A phenylalanine, set beside a tryptophan on a surface loop, lay at the center of this site on a dual specificity protein phosphatase from Paramecium. The binder was a nanobody, with three variable loops (CDR1, CDR2 and CDR3) on a conserved framework. All structures and binding effects here were computed, not measured.

The target, possibly a single domain: MLNHNIALVMSLDNEIKDKGNLFVGGWESIKLIKDQQINAVLSAVWFGCKSLDKNVEHLIIKAEDNPNYEMSKHFEESVKFINDNLKITNVLVHCAAGISRSVCLIIAYMIKIHKIKPQDALMKIQQNRKWANPNDGFKKQLEKYYNEVIEGVQ

The starting nanobody: QVQLVESGGGVVQPGRSLRLSCAASGFTSGTLAMGWYRQAPGKQRELVASIIVVNDEINYADSVKGRFTISRDNSKNTMYLQMNSLKPEDTAVYYCAKDGYDESGRYGTYWGQGTQVTVSS

Folding the sequences together gives this model.
Amino acid sequence: MLNHNIALVMSLDNEIKDKGNLFVGGWESIKLIKDQQINAVLSAVWFGCKSLDKNVEHLIIKAEDNPNYEMSKHFEESVKFINDNLKITNVLVHCAAGISRSVCLIIAYMIKIHKIKPQDALMKIQQNRKWANPNDGFKKQLEKYYNEVIEGVQ
Amino acid sequence: QVQLVESGGGVVQPGRSLRLSCAASGFTSGTLAMGWYRQAPGKQRELVASIIVVNDEINYADSVKGRFTISRDNSKNTMYLQMNSLKPEDTAVYYCAKDGYDESGRYGTYWGQGTQVTVSS
Repeated sequence: MLNHNIALVMSLDNEIKDKGNLFVGGWESIKLIKDQQINAVLSAVWFGCKSLDKNVEHLIIKAEDNPNYEMSKHFEESVKFINDNLKITNVLVHCAAGISRSVCLIIAYMIKIHKIKPQDALMKIQQNRKWANPNDGFKKQLEKYYNEVIEGVQ
Repeated sequence: QVQLVESGGGVVQPGRSLRLSCAASGFTSGTLAMGWYRQAPGKQRELVASIIVVNDEINYADSVKGRFTISRDNSKNTMYLQMNSLKPEDTAVYYCAKDGYDESGRYGTYWGQGTQVTVSS
């Protein structure tokens, strides 16, 4: 089990050998990226963050943790970043506390790529990070996203 | 109830200085990040300066590096922005913001109402 600074969300090694593991955390998870062999980081933060080593793919999404903030405009870019990088490395998605913004983007990934219902995706994340809980506005946006994804599957 | 109150704005000539303050109340546990944003007329809000509390990381927009300094006084629950060598391009409403926990234990991003800074001859 990983410590409270970083939590494993998903391991893909049982079906696809070349895919990495997906992690979630807050600011303190950045200290652990080398130890966890993470070479792609998605930062969902409002206050900026320092550049990482040049060998680490780094996507910074400016996002506030506010029910009225339109997080859904970031879903497709975030899903693409997570999906593409998991083919070649472990990936970290983090925000300040690792509770809401980062969890929301991970659920969007699980919805789009794995067709998982938002609540089931949240429960899976909570297995290793029980405090994971997107704000109520993000939860509504994730439900809408799920419906759009399912309607697009024929 | 979370409250952030900015003060210290005003009208100044280019090259002068101002110091903004942001007094915070209603947070029940440690703030993880805080900072200043600004919004000029017709433009999007932009990050000016921030403190990431957990690792003592300070960030500045390129346009203000070397001129502005962010700081805080934890005993007063107050954050500051020292703005030196002000330029007309710094004219904007300045907002403070914090990521933190409110009295109900909810984590979120909170904003002040803003203070006007005007730099003109």

Numbering runs sequentially along each chain, without an antibody scheme. Each variant was built on the baseline, the best design up to that point.

L32P with G35R, both in CDR1, was predicted to weaken binding greatly. Leu32 had rested against target Ala96 and Ala97, while Gly35 grazed target Phe47. The variant could not be placed reliably. Proline may have distorted the loop, or arginine may have found no room beside the ring.

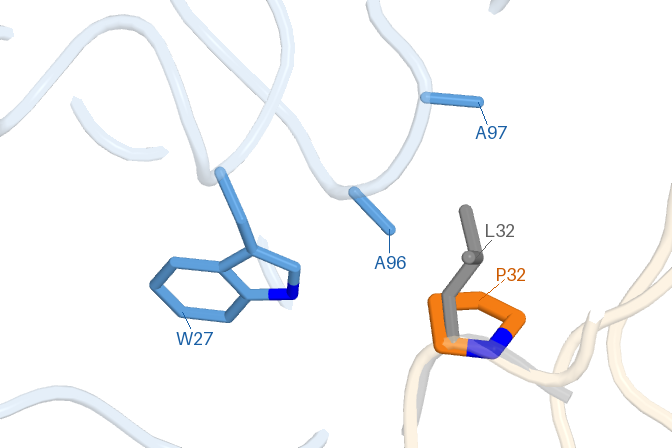
L32P overlaid on the baseline pose near target Trp27, Ala96 and Ala97, with the old side chain gray, the new orange and target residues blue. In every panel, a dashed line is a polar contact in that particular model; the description keeps to bonds found in a majority of the models.

D99E with Y107F, in CDR3, seemed to favor complex formation in the model and became the baseline. Position 99 still met target Phe47 and formed a salt bridge with Arg101, and position 107 still covered target Ala96 and Ala97. These unchanged contacts did not explain the gain, though a ring without a hydroxyl plausibly suited the nonpolar alanines.

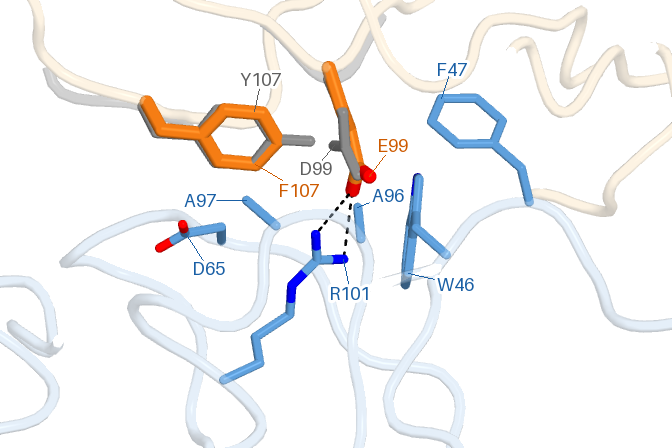
D99E and Y107F with target Phe47, Ala96, Ala97 and Arg101.

The binder bearing I52K in CDR2 and E99F was expected to engage far less tightly than the baseline. Ile52 had lain against target Trp27 and Phe47, so one change put a charge among aromatic rings while the other removed the partner of target Arg101. Either could explain why no dependable complex emerged.

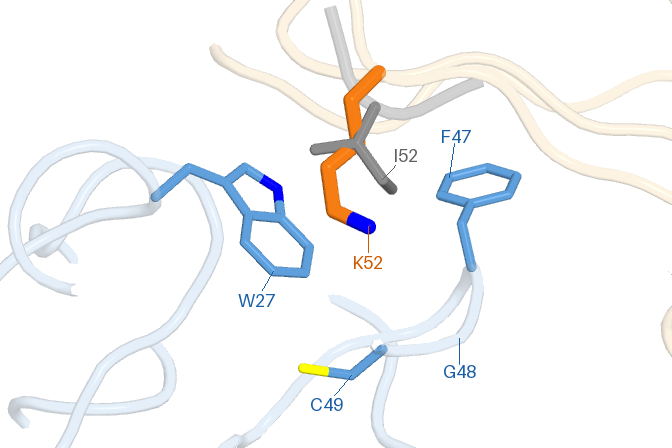
I52K overlaid on the baseline pose near target Trp27 and Phe47.

G35D with N59R in CDR2 was predicted to weaken binding severely. Gly35 and Asn59 had only brushed the target loop carrying Phe47, and the variant's placement was uncertain. Light contact need not mean spare room, and either larger, charged residue may have crowded that loop.

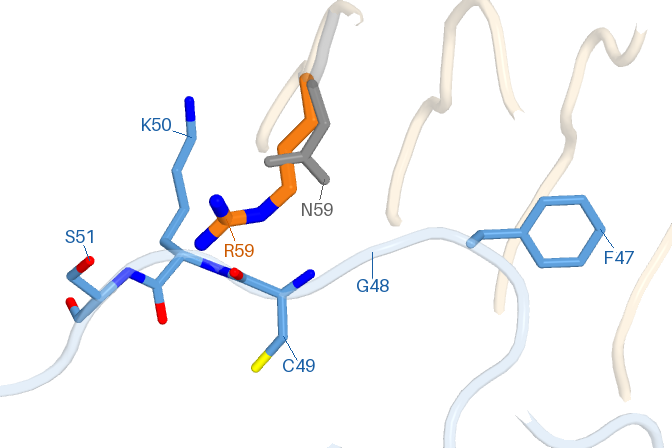
N59R overlaid on the baseline pose near target Phe47, Gly48, Cys49 and Lys50.

E57S in CDR2 with A97M in CDR3 seemed to disfavor the modelled complex. Glu57 had leaned on target Lys50 and hydrogen-bonded to its backbone, whereas serine did neither. Methionine kept Ala97's contact with target Phe47, but binder Tyr37 and Leu47 lost theirs, and Ser50 lost its hydrogen bond there. The extra bulk may have disturbed the ring's seating.

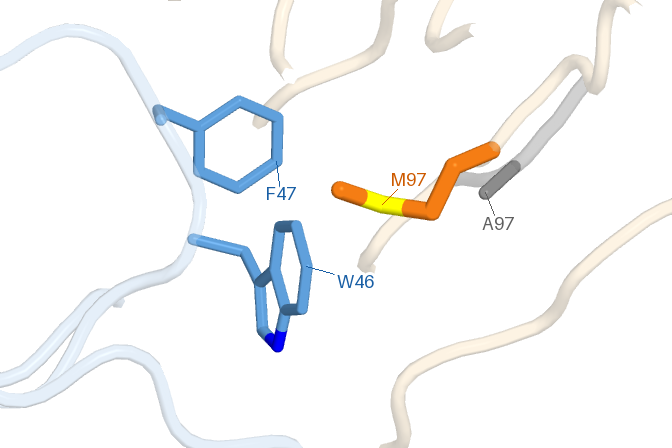
A97M with target Trp46 and Phe47.

With E57W and E99G, the binder was expected to hold the target far less tightly. The changes removed the acids that had engaged the target's Lys50 backbone and Arg101. No trustworthy structure resulted, so their separate costs remained unknown.

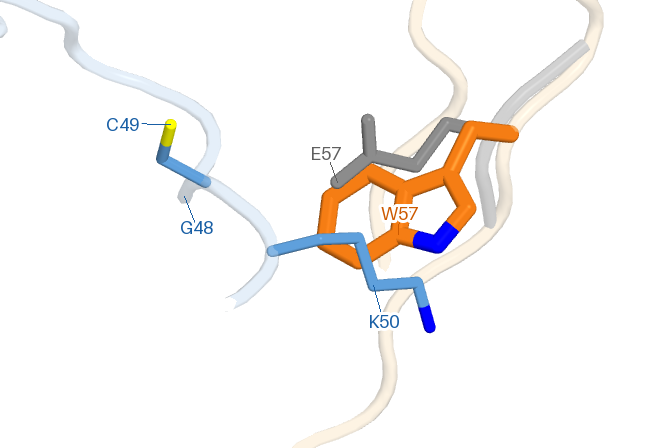
E57W overlaid on the baseline pose near target Gly48, Cys49 and Lys50.

F107R with G108N, in CDR3, was predicted to weaken binding greatly. Arg107 gained a salt bridge with target Asp65 and touched Ile99, but abandoned Ala96 and Ala97, while Asn108 added little. Binder Leu32 also lost target Ala97, and Glu99 came near the like-charged target Asp65. A new salt bridge apparently could not repay the lost packing and added repulsion.

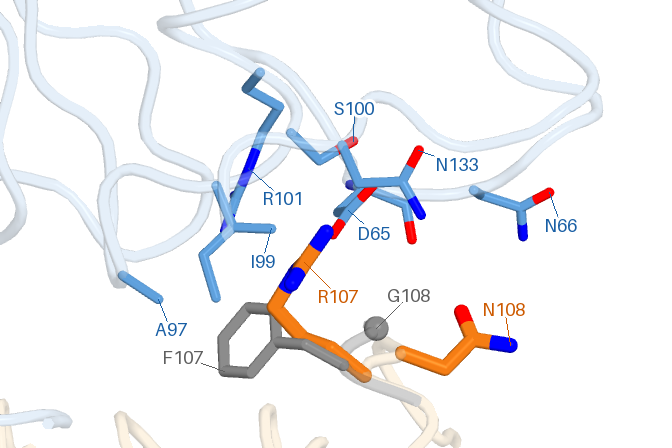
F107R and G108N with target Asp65, Asn66, Ala97 and Ile99.

Relative to the baseline, M34V in CDR1 with E57V seemed to disfavor the computed complex. Position 34 skimmed target Phe47 before and after. Val57 still touched target Lys50 but could not hydrogen-bond to its backbone, suggesting, as the serine had, that this bond mattered.

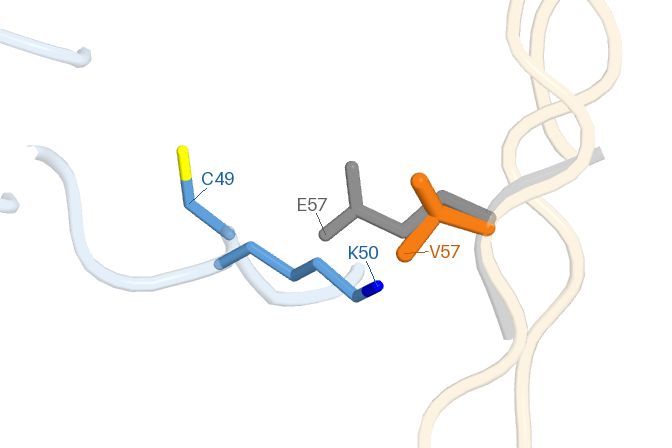
E57V with target Cys49 and Lys50.

The binder bearing T28S in CDR1 and S50G in CDR2 was predicted to engage more tightly, and both changes were carried forward. Position 28 had no lasting target contact in either form. Gly50 gave up serine's hydrogen bond to the backbone of target Phe47 and most of its packing, but binder Asn59 now rested on target Gly48. Removing a side chain may have let that loop settle closer.

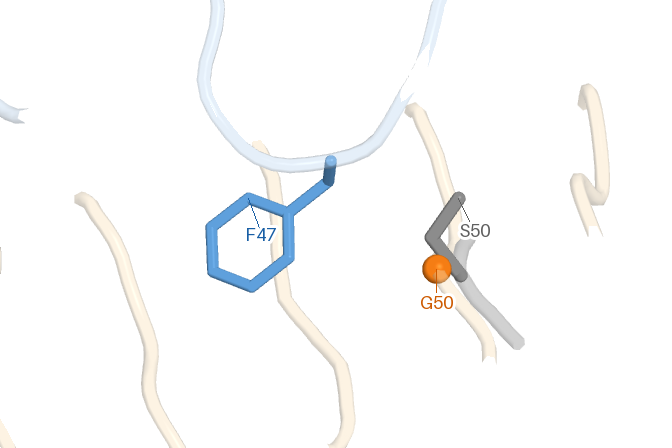
S50G with target Phe47.

G50F with E99V was computed to weaken binding sharply. A bulky ring replaced glycine beside target Phe47, and valine could not pair with target Arg101. The variant found no convincing placement, consistent with crowding, loss of the salt bridge, or both.

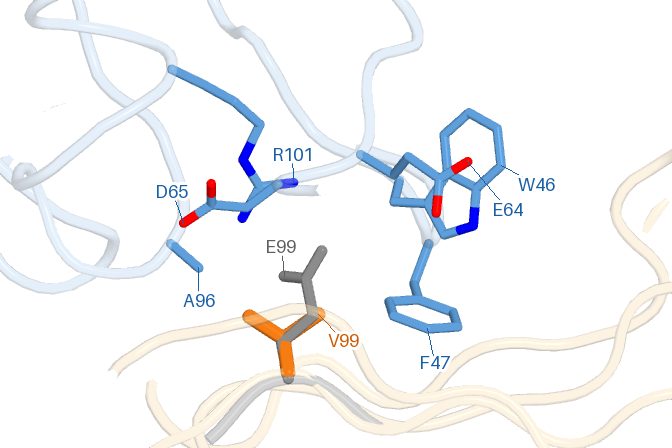
E99V overlaid on the baseline pose near target Phe47 and Arg101.

A33I in CDR1 with T109H in CDR3 seemed to disfavor the modelled complex strongly. Ala33 had touched only target Phe47, whereas isoleucine also reached Trp27, Trp46 and Ala96. His109 met target Trp46 but lost threonine's packing on Glu64 and Asp65 and its hydrogen bonds to the Asp65 backbone. Binder Asn59 lost a hydrogen bond to target Phe47 too. The added contacts probably reflected a shifted, poorer fit.

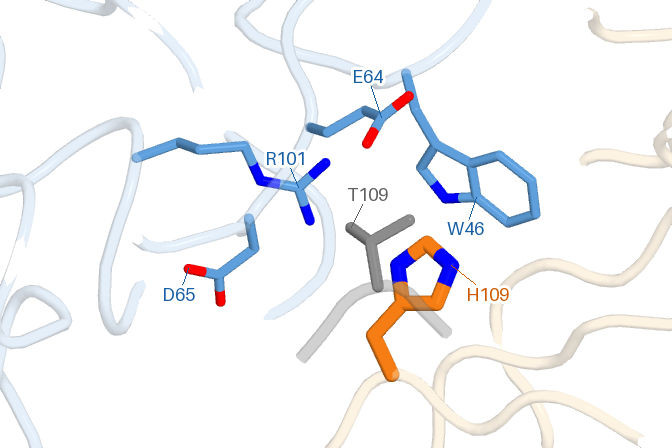
T109H with target Trp46, Glu64 and Asp65.

The binder bearing E99D and Y101F, in CDR3, was expected to engage about as tightly as the baseline, which was retained. Asp99 kept the salt bridge with target Arg101, and Phe101 lay on target Ile99 as tyrosine had. Unless the effects cancelled, neither the acid's length nor this hydroxyl mattered much.

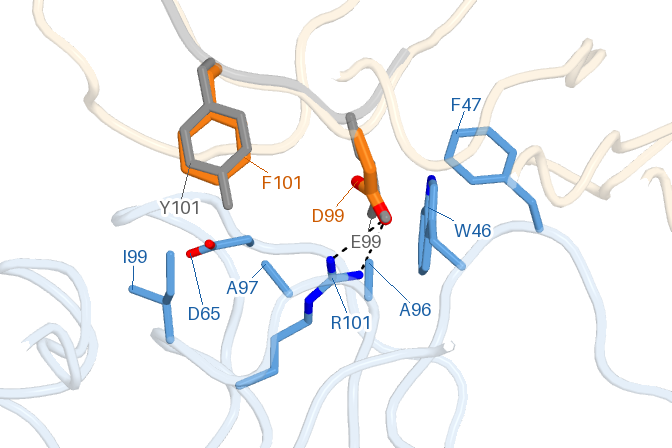
E99D and Y101F with target Phe47, Ile99 and Arg101.

L32W with F107L was predicted to weaken binding greatly. Trp32 kept target Ala96 and Ala97 and added Trp27, while Leu107 traded target Ala96 for Ile99. Binder Thr109 also came off target Glu64. Both replacements were hydrophobic, so this patch appeared to be selective about shape as well.

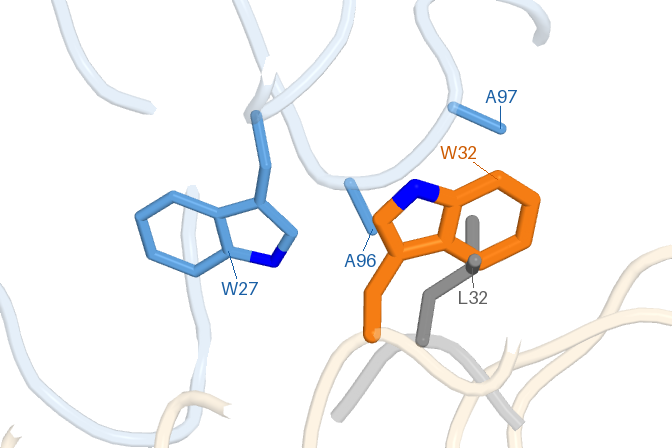
L32W with target Trp27, Ala96 and Ala97.

Y101F with F107Y seemed to disfavor complex formation strongly in the model. Phe101 stayed on target Ile99, but Tyr107 lost target Ala96 and kept only Ala97. Because Y101F had been tolerated alongside E99D, the hydroxyl at 107 was the likelier cause, perhaps because it was costly to bury against a nonpolar surface.

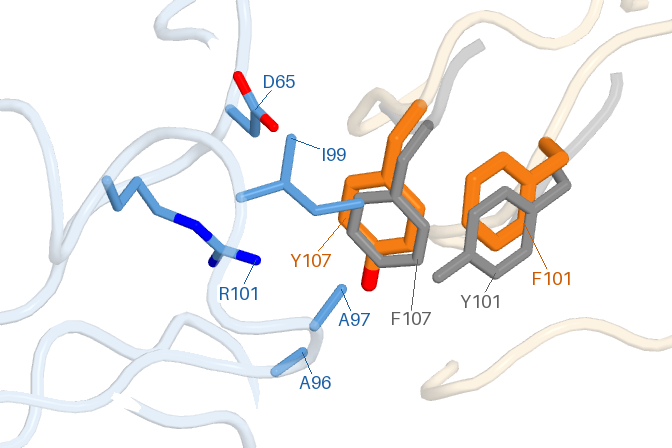
Y101F and F107Y with target Ala96, Ala97 and Ile99.

With G50S and E99D, the binder was expected to engage less tightly. Ser50 regained its hydrogen bond to target Phe47, but Asn59 lost target Gly48, while Asp99 kept the salt bridge. Since aspartate had been tolerated earlier, this pointed to a preference for glycine at 50, even at the price of a hydrogen bond.

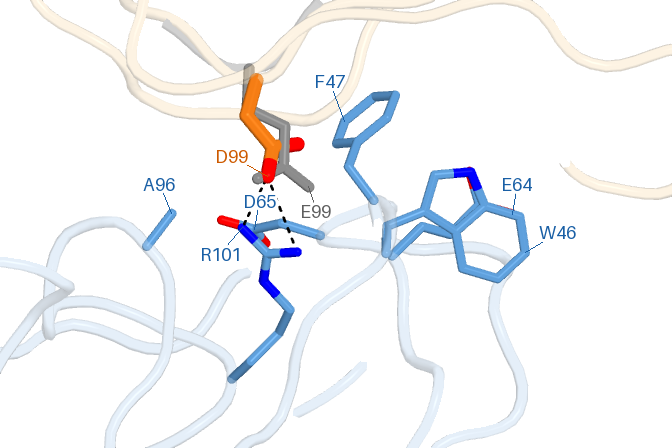
E99D with target Phe47 and Arg101.

L32F with A33S was computed to weaken binding severely. Phe32 still met target Ala96 and Ala97, and Ser33 still met target Phe47, yet binder Tyr37 and Asn59 lost their packing on target Phe47 and Gly48, respectively. Extra bulk at 32 or polarity at 33 may have unsettled the fit around that loop.

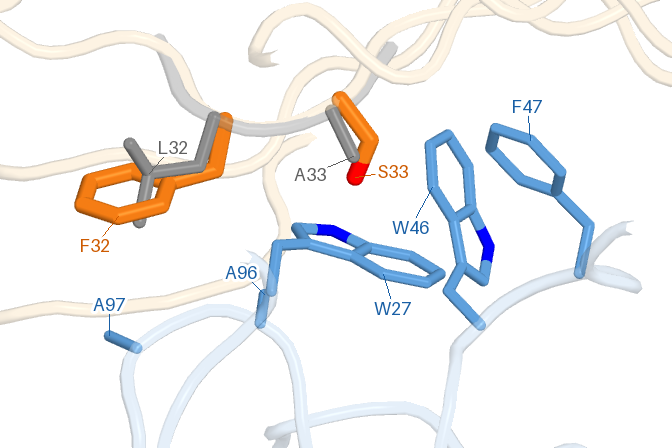
L32F and A33S with target Phe47, Ala96 and Ala97.

R106F with T109H, in CDR3, seemed to disfavor the predicted complex strongly. Phe106 lost arginine's faint contact with target Pro67 and Asn135, and binder Tyr101 left target Ile99. His109 touched target Trp46 and Asp65 but again lacked threonine's hydrogen bonds, a plausible common cause for both histidine outcomes.

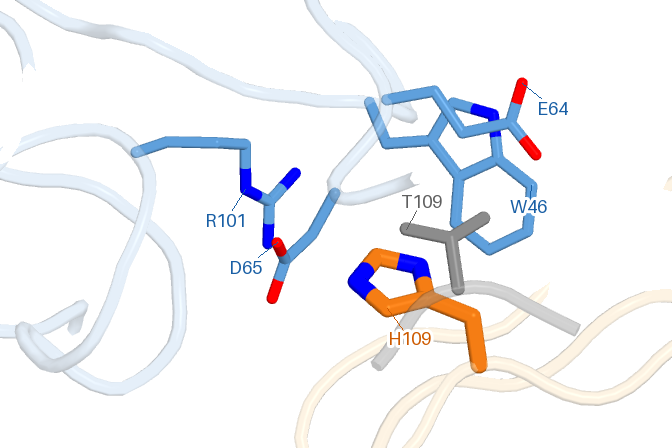
T109H with target Trp46, Glu64 and Asp65.

The binder bearing G35Q in CDR1 and K98S in CDR3 was expected to engage far less tightly. Both original residues had only grazed target Phe47. As with arginine and aspartate at 35, no reliable arrangement emerged, which suggested a lack of space there, although that position was never changed alone.

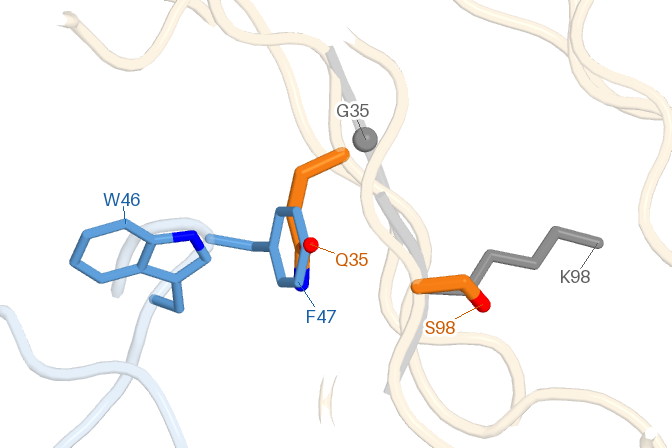
G35Q and K98S overlaid on the baseline pose near target Trp46 and Phe47.

The best design carried T28S, S50G, D99E and Y107F. It was predicted to bind far better than the start, with a confidently modelled interface.

Its sequence: QVQLVESGGGVVQPGRSLRLSCAASGFSSGTLAMGWYRQAPGKQRELVAGIIVVNDEINYADSVKGRFTISRDNSKNTMYLQMNSLKPEDTAVYYCAKEGYDESGRFGTYWGQGTQVTVSS

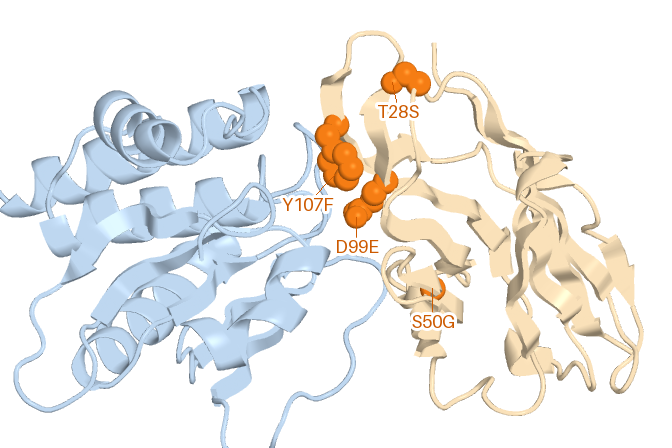
The final complex, with the target pale blue, the binder pale orange and the side chains that differ from the start as orange spheres.

The predictions favored a binder that cradled target Phe47, with small residues at 33, 35, 50 and 97 leaving room while Tyr37, Leu47 and Ile52 packed around it. Framework residues Tyr37 and Trp111 held target Trp46, and Val54 met target Trp27 and Glu28. The target's Ala96 and Ala97 were best covered by leucine at 32 and phenylalanine at 107, with an aromatic ring at 101 on target Ile99.

The favored polar anchors were an acid at 99 for target Arg101, along with Glu57, Asn59 and Thr109 for the backbones of target Lys50, Phe47 and Asp65, respectively. Because changes came in pairs, each preference remained an inference. Together, the predictions argued against bulk or new charge around target Phe47, larger residues at 32, polarity at 107, and giving up the hydrogen bonds at 57 and 109.